# Side-chain recognition between a minibinder and a bacterial phosphatase

The target was bacterial D,D-heptose 1,7-bisphosphate phosphatase.

Target sequence: MIKKRAIFLDRDGVINKKAKEHDYIKNWGEFEFLPHVADVISQLNKKFLVVVASNQQGISRGLMTLDDVNSIHANMKSELKKSNAIIDKIYVCPHYIKERCACRKPEPGMILQAAKELGIDLPNSYMIGDSITDIEAGKKAGCKTVLFGDTTAMQKVKPDFIARTILEIPNFIG

Starting binder sequence: QGKKPTKEENWEAYRLAQELVKKYSDLEEIKRRFREEMRRRGYSDERIEVMLPNFADFVEGIRNGDYR

Folding the sequences together gives this model.
Amino acid sequence: MIKKRAIFLDRDGVINKKAKEHDYIKNWGEFEFLPHVADVISQLNKKFLVVVASNQQGISRGLMTLDDVNSIHANMKSELKKSNAIIDKIYVCPHYIKERCACRKPEPGMILQAAKELGIDLPNSYMIGDSITDIEAGKKAGCKTVLFGDTTAMQKVKPDFIARTILEIPNFIG
Amino acid sequence: QGKKPTKEENWEAYRLAQELVKKYSDLEEIKRRFREEMRRRGYSDERIEVMLPNFADFVEGIRNGDYR
Repeated sequence: MIKKRAIFLDRDGVINKKAKEHDYIKNWGEFEFLPHVADVISQLNKKFLVVVASNQQGISRGLMTLDDVNSIHANMKSELKKSNAIIDKIYVCPHYIKERCACRKPEPGMILQAAKELGIDLPNSYMIGDSITDIEAGKKAGCKTVLFGDTTAMQKVKPDFIARTILEIPNFIG
Repeated sequence: QGKKPTKEENWEAYRLAQELVKKYSDLEEIKRRFREEMRRRGYSDERIEVMLPNFADFVEGIRNGDYR
């Protein structure tokens, strides 16, 4: 049976504008899509599952609830659908970094769980994120990796690709 | 029960941690000022002690850059 390929996306800094330093996206009113996200996801839907893998430590720190995050994600999916952009599944790690869980990036647990649940061909799939921890999670899971955004941190990690805007993603996704 | 801080209490503590870390470096002084300020806001000493562990973790996280 031929497994499906996936695009794994970080949420904050890839789909939506990041919160200010030491803050979180706490409700739908604070969520702002980055440019072109819906159009690119719709294009990727033609060949890939699109899966979100997001660290949301505000939950275990008591600054947000799982219901807060679920409400944000319901609205996010509804808005994307207006542009024929589909998120096939969303995975959230709610843990604070000190809990040392298996799901918080840079650990690959969310990506591995998605692969098991959705039948994903990880070597032919991509992890796209704006941080070192995203690239490390992708590498540990056996994905190809894309470092997204304007960053000088790539001396610490070696992504397979670098993209400054989401519009560049289709250029190196086969 | 009320054994855990509420979301609102945690945000109050988190914002205060952000302010205090800018002004002071000593953790015990930061904790003392947290207690003084929360008393001023009307919290009981018992409630302040319930909030304090998360406050201390917020201070550490801000200093370590744990904001994702």

All structures and binding outcomes described here were computed, not measured.

## 1. K7S + R68Y

Binder K7, in helix 1, lay against target L63 and formed a salt bridge with target D68. The binder's terminal R68 paired with target D130, sat near the like-charged K18, and hydrogen-bonded through its backbone to Q57 and R104.

Following K7S + R68Y, the complex was predicted to be far less stable, and the starting design remained the current lead. No reliable binding geometry emerged. Lost charge pairing may have contributed, but neither replacement could be singled out.

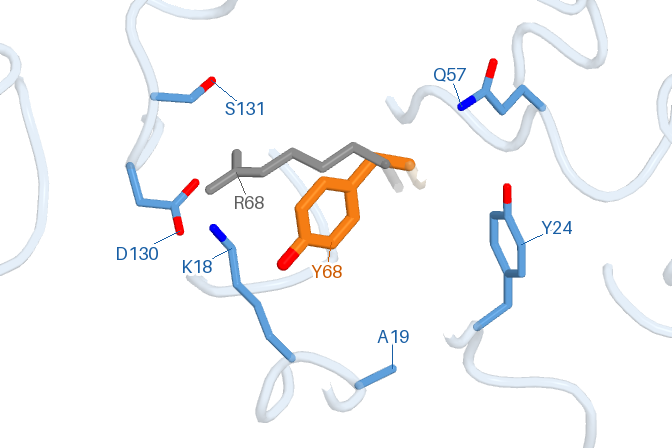
R68Y, with the old side chain gray, the new one orange, and target residues including K18, Q57 and D130 blue. Dashes in these pictures mark polar contacts in a single prediction; a bond that most other predictions lack is treated as absent in the text.

## 2. D66E

Binder D66, in the terminal loop, made a backbone hydrogen bond to target Q57. Compared with the current lead, the predicted outcome for D66E was a wash, and it was not retained.

The longer glutamate hydrogen-bonded to target Y96 and touched I97, while its backbone bonded to R61. One set of contacts had apparently been traded for another of similar worth.

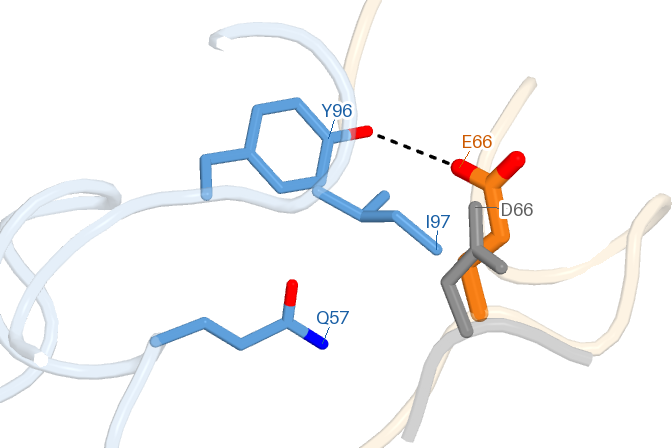
D66E beside target Q57, Y96 and I97.

## 3. Q18E

Binder Q18, in helix 1, rested on target H22 and hydrogen-bonded to its backbone. In the modelled complex, the Q18E candidate bound about as favorably as the current lead, which stayed in place.

Glutamate still touched H22 but, lacking the amide donor, lost the hydrogen bond. Binder R15 gained a bond to that residue's backbone, which may have compensated.

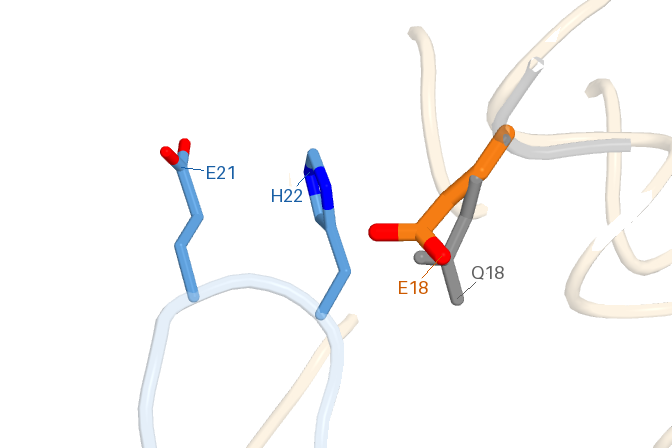
Q18E with target E21 and H22.

## 4. Y67M

Binder Y67, in the terminal loop, leaned against target E21 and H22. In this binder, Y67M boosted predicted binding, and the candidate became the current lead.

Methionine only grazed target Y24 and Q57. Elsewhere, however, binder R15 gained a hydrogen bond to the backbone of target H22, and binder D57 settled against target Y96. Exchanging a bulky ring for a flexible chain may have let the rest of the interface seat better.

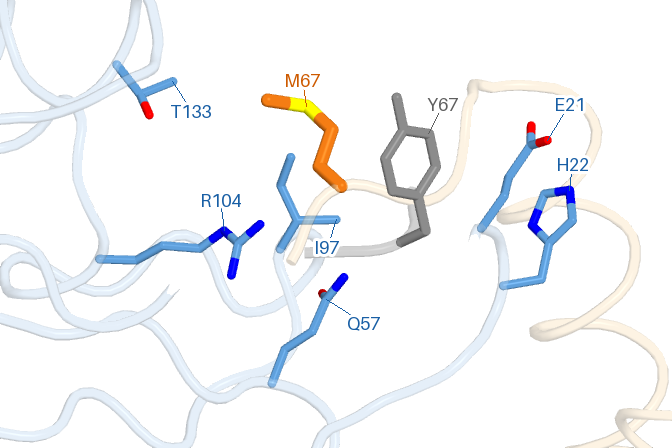
Y67M among target residues including E21, H22 and Q57.

## 5. D57R

Binder D57, in helix 3, formed a salt bridge with target K98 and met Y96 through packing and a backbone hydrogen bond. On a first reading of the prediction, D57R seemed to hurt binding, and it was set aside.

Arginine made only glancing contact with target R61 and Y96, although binder D66 picked up contacts with Y96 and I97. The charge reversal probably cost the attraction to K98 without providing an adequate substitute.

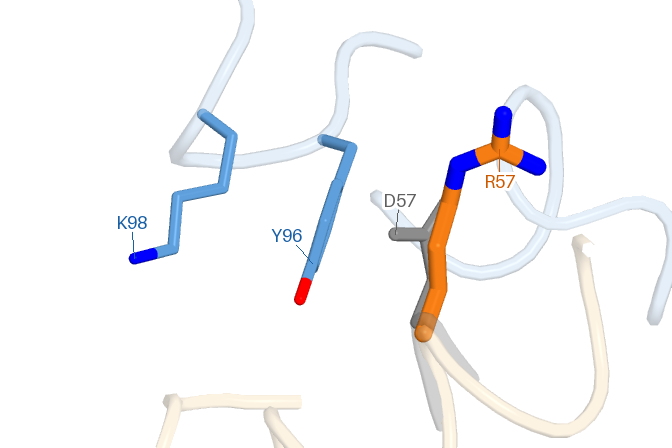
D57R with target Y96 and K98.

## 6. D66K + R68A

In the current lead, binder D66 paired with target R61. Binder R68 paired with target D130, touched and hydrogen-bonded to D12, bonded through its backbone to R104, and lay near K18. The computed verdict on D66K + R68A was an impaired binder, and neither replacement was kept.

Both salt bridges and the D12 contacts vanished, leaving backbone bonds from K66 to target Q57 and from A68 to target R104. Other binder residues gained contacts with R61 but lost some with H22. Losing either charge pair could have explained the decline.

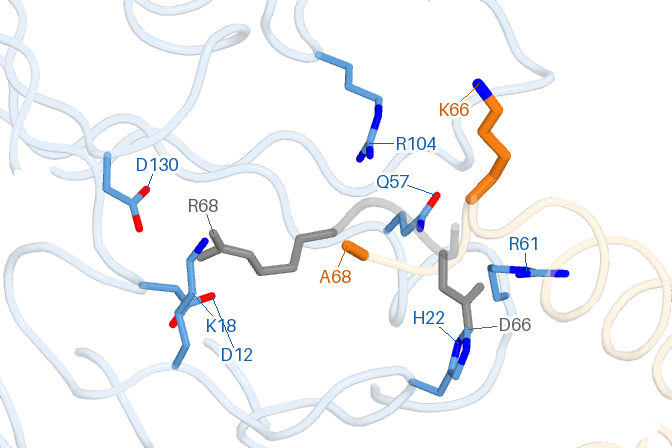
D66K + R68A among target residues including D12, R61, R104 and D130.

## 7. Q18G + F58E

Binder Q18 touched and hydrogen-bonded to target H22, while binder F58, in helix 3, lay across target R61 and L63. Following Q18G + F58E, the modelled complex was much less stable, and the candidate was dropped.

Glycine made no lasting contact. Glutamate formed a salt bridge with R61 but left L63, and binder K7 and W11 also lost packing, despite new contacts from Y14 and D66. A charge pair may have been poor compensation for aromatic packing, and glycine may also have loosened helix 1.

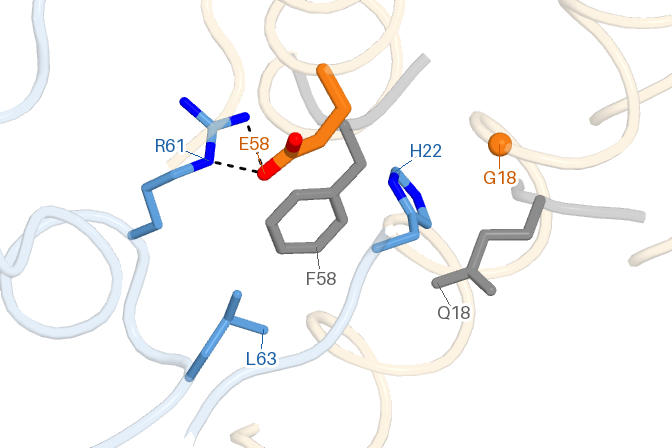
Q18G + F58E with target H22, R61 and L63.

## 8. K7R + E60K

Binder K7 contacted target L63 and D68, and binder E60, in helix 3, formed a salt bridge with target K98. Against the current lead, the predicted outcome for K7R + E60K was a loss, so the pair was discarded.

Arginine preserved the contacts of K7. K60 found no steady partner, and binder R15 lost its bond to target H22. Placing a positive charge near K98 was a plausible cause, although the bulkier arginine could also have contributed.

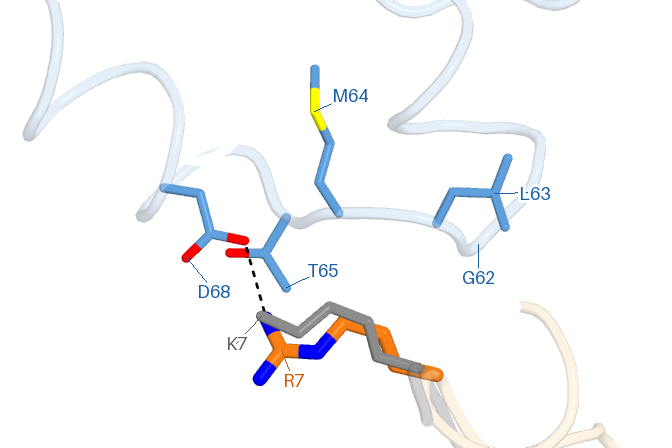
K7R near target residues including L63, M64 and D68.

## 9. K4H + Y14F

Binder K4, in the opening loop, had no persistent target contact, whereas Y14, in helix 1, nestled against target H22 and L63. In the modelled complex, the K4H + Y14F candidate bound less favorably than the current lead and was not adopted.

H4 stayed off the interface, and phenylalanine kept the same packing partners. Binder D57 no longer rested on target Y96, but contacts at the replaced positions did not explain the result.

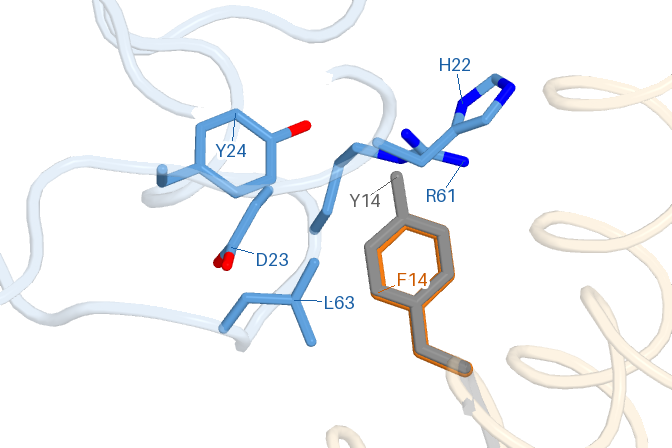
Y14F among target residues including H22, Y24 and L63.

## 10. E60A

Binder E60 was paired with target K98. In this binder, E60A left predicted binding essentially unchanged, and the current lead kept its glutamate.

Alanine made no steady contact, so the salt bridge appeared dispensable, perhaps because binder D57 also paired with K98. Loss of this bridge alone was therefore unlikely to explain candidate 8.

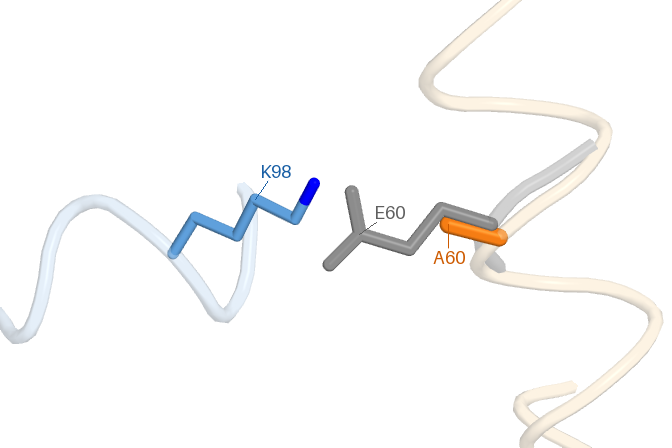
E60A beside target K98.

## 11. K7H + N10I

Binder K7 engaged target L63 and D68. One helical turn along, N10 sat against target G62 and hydrogen-bonded to its backbone. Judged by the prediction, K7H + N10I seemed to hurt binding severely, and it was rejected.

The binder could not be placed on the target with confidence. An isoleucine side chain cannot hydrogen-bond, and histidine is usually uncharged, so either replacement might have removed a polar anchor.

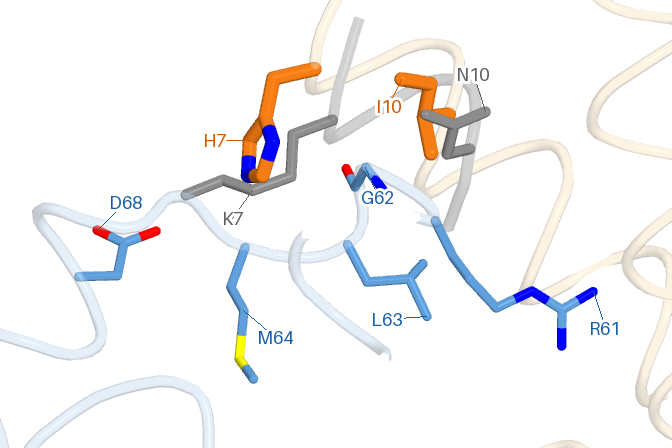
K7H + N10I with target residues including G62, L63 and D68.

## 12. N54H + I62R

In helix 3, binder N54 brushed target R61, and binder I62 pressed against target H22. The computed verdict on N54H + I62R was a greatly impaired binder, and the current lead stood.

There was no dependable model of the complex to inspect. A long, charged arginine may have fitted poorly where isoleucine had packed, but its effect was not separated from that of the histidine.

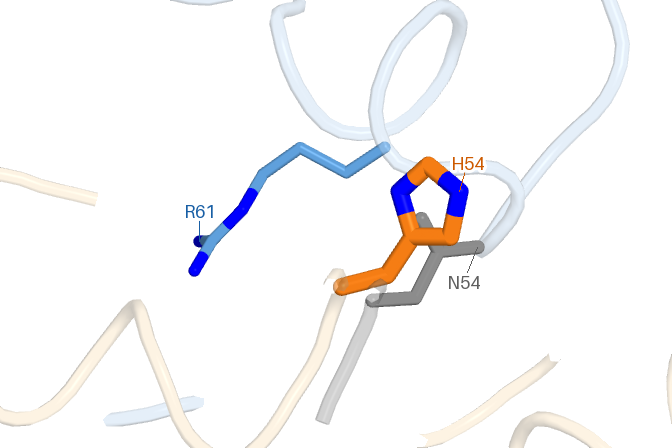
N54H laid onto the current lead's pose, beside target R61.

## 13. Q18M

Binder Q18 offered target H22 both packing and a hydrogen bond to its backbone. Following Q18M, the complex was predicted to be less stable, and glutamine was retained.

Methionine kept only the packing, while binder R15 lost its bond to H22 and its salt bridge with target D23, and also left the like-charged K26. Glutamate had given up the same position 18 hydrogen bond without penalty, so the disturbance of R15 was the likelier cause.

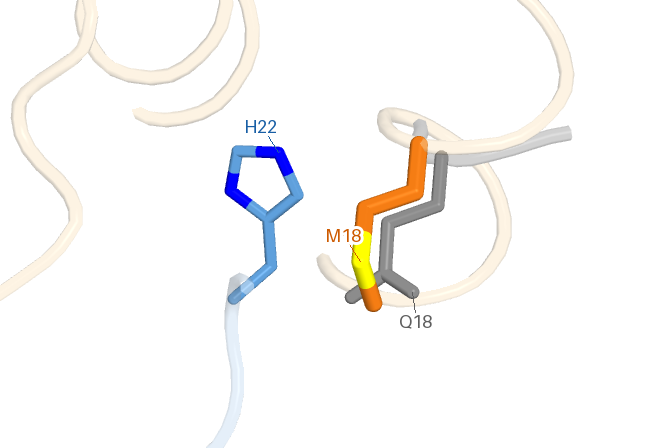
Q18M beside target H22.

## 14. W11Q + R68S

Binder W11, in helix 1, spread across target D23, Y24, K26 and L63 and hydrogen-bonded to the L63 backbone. Binder R68 engaged target D12, R104 and D130. Relative to the current lead, the predicted outcome for W11Q + R68S was a large loss, and both replacements were abandoned.

Glutamine kept the K26 and L63 contacts, including the hydrogen bond, but not D23 or Y24. Serine merely skimmed target Q57 and R104, and binder R15 lost its polar contacts. The broad indole ring probably supplied packing that an amide could not, though R68S may have shared responsibility.

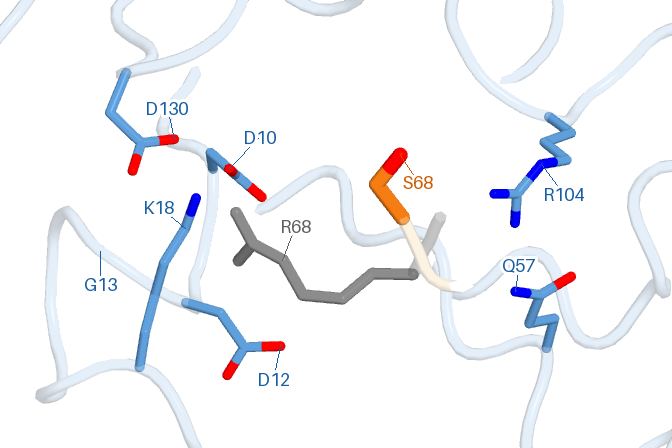
R68S among target residues including D12, Q57, R104 and D130.

## 15. K7I + D66E

Binder K7 touched target L63 and paired with D68, while binder D66 paired with target R61. In the modelled complex, the K7I + D66E candidate bound more favorably than the current lead and took its place.

Both salt bridges disappeared. Isoleucine fitted against target L63 and M64, and E66 held no steady contact. Added hydrophobic packing was the likely benefit, since D66E alone had been neutral, although in an earlier background.

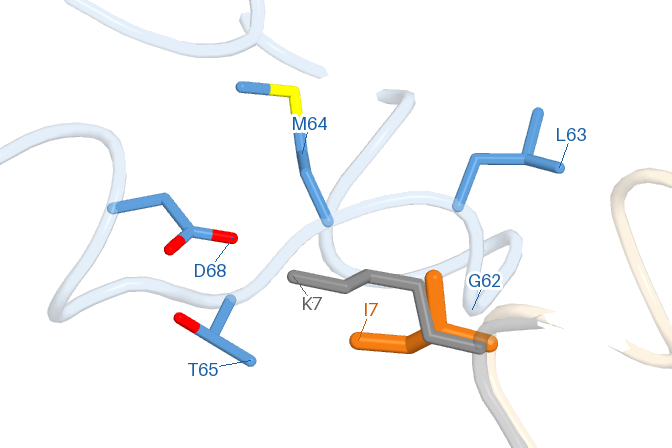
K7I near target residues including L63, M64 and D68.

## 16. Q18E + Y43K

Binder Q18 still touched and hydrogen-bonded to target H22, and the binder's loop residue Y43 had no regular target partner. In this binder, Q18E + Y43K strengthened predicted binding, and both replacements entered the current lead.

E18 kept only its packing against H22, K43 stayed out of contact, and binder D57 gained a hydrogen bond to target Y96. Because Q18E alone had earlier been neutral, the gain could have reflected Y43K, the changed background or their combination. The contacts did not settle which.

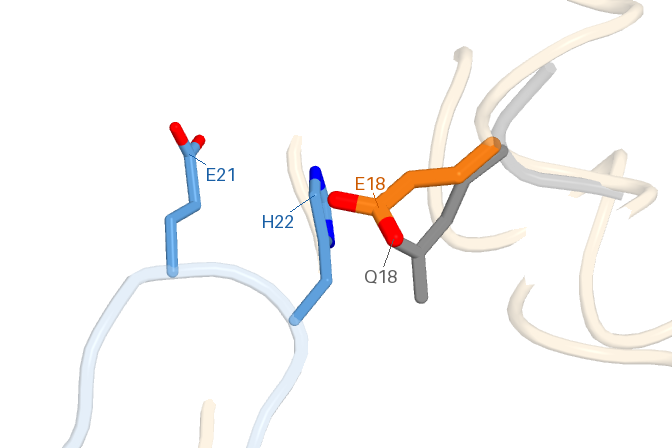
Q18E with target E21 and H22.

## What the target wanted from a binder

The best design was candidate 16, which carried K7I + Q18E + Y43K + D66E + Y67M. It was predicted to bind far better than the starting design, with a confidently modelled interface.

Final binder sequence: QGKKPTIEENWEAYRLAEELVKKYSDLEEIKRRFREEMRRRGKSDERIEVMLPNFADFVEGIRNGEMR

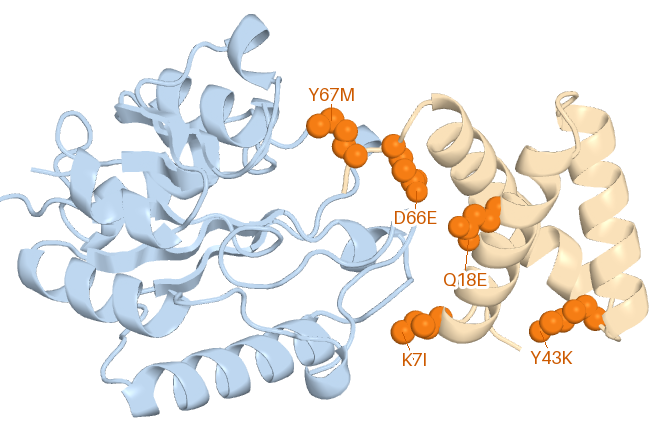
The final complex, with the target pale blue, the binder pale orange, and side chains that differ from the start as orange spheres.

The predictions favored hydrophobic cover for target L63, supplied by binder I7 and the aromatic W11, Y14 and F58. Binder Y14, E18 and I62 surrounded target H22. Polar residues framed this packing: binder N10 bonded to the backbone of target G62, R15 engaged target H22 and D23, and an acidic D57 met target Y96 and K98. Position 18 accepted glutamine or glutamate, while the acid at position 60 appeared optional.

In the binder's tail, the predictions favored methionine over tyrosine at 67 and accepted either acid at 66, where glutamate finally reached target H22 and R61. Every candidate lacking R68 fared worse, but each carried a second replacement, and the final model lacked its salt bridge to target D130.

The predictions argued directly against arginine at binder position 57 and methionine at 18. With less certainty, because the replacements came in pairs, they also discouraged removing the amide at 10 or putting polar or charged side chains at the packing positions 11, 58 and 62.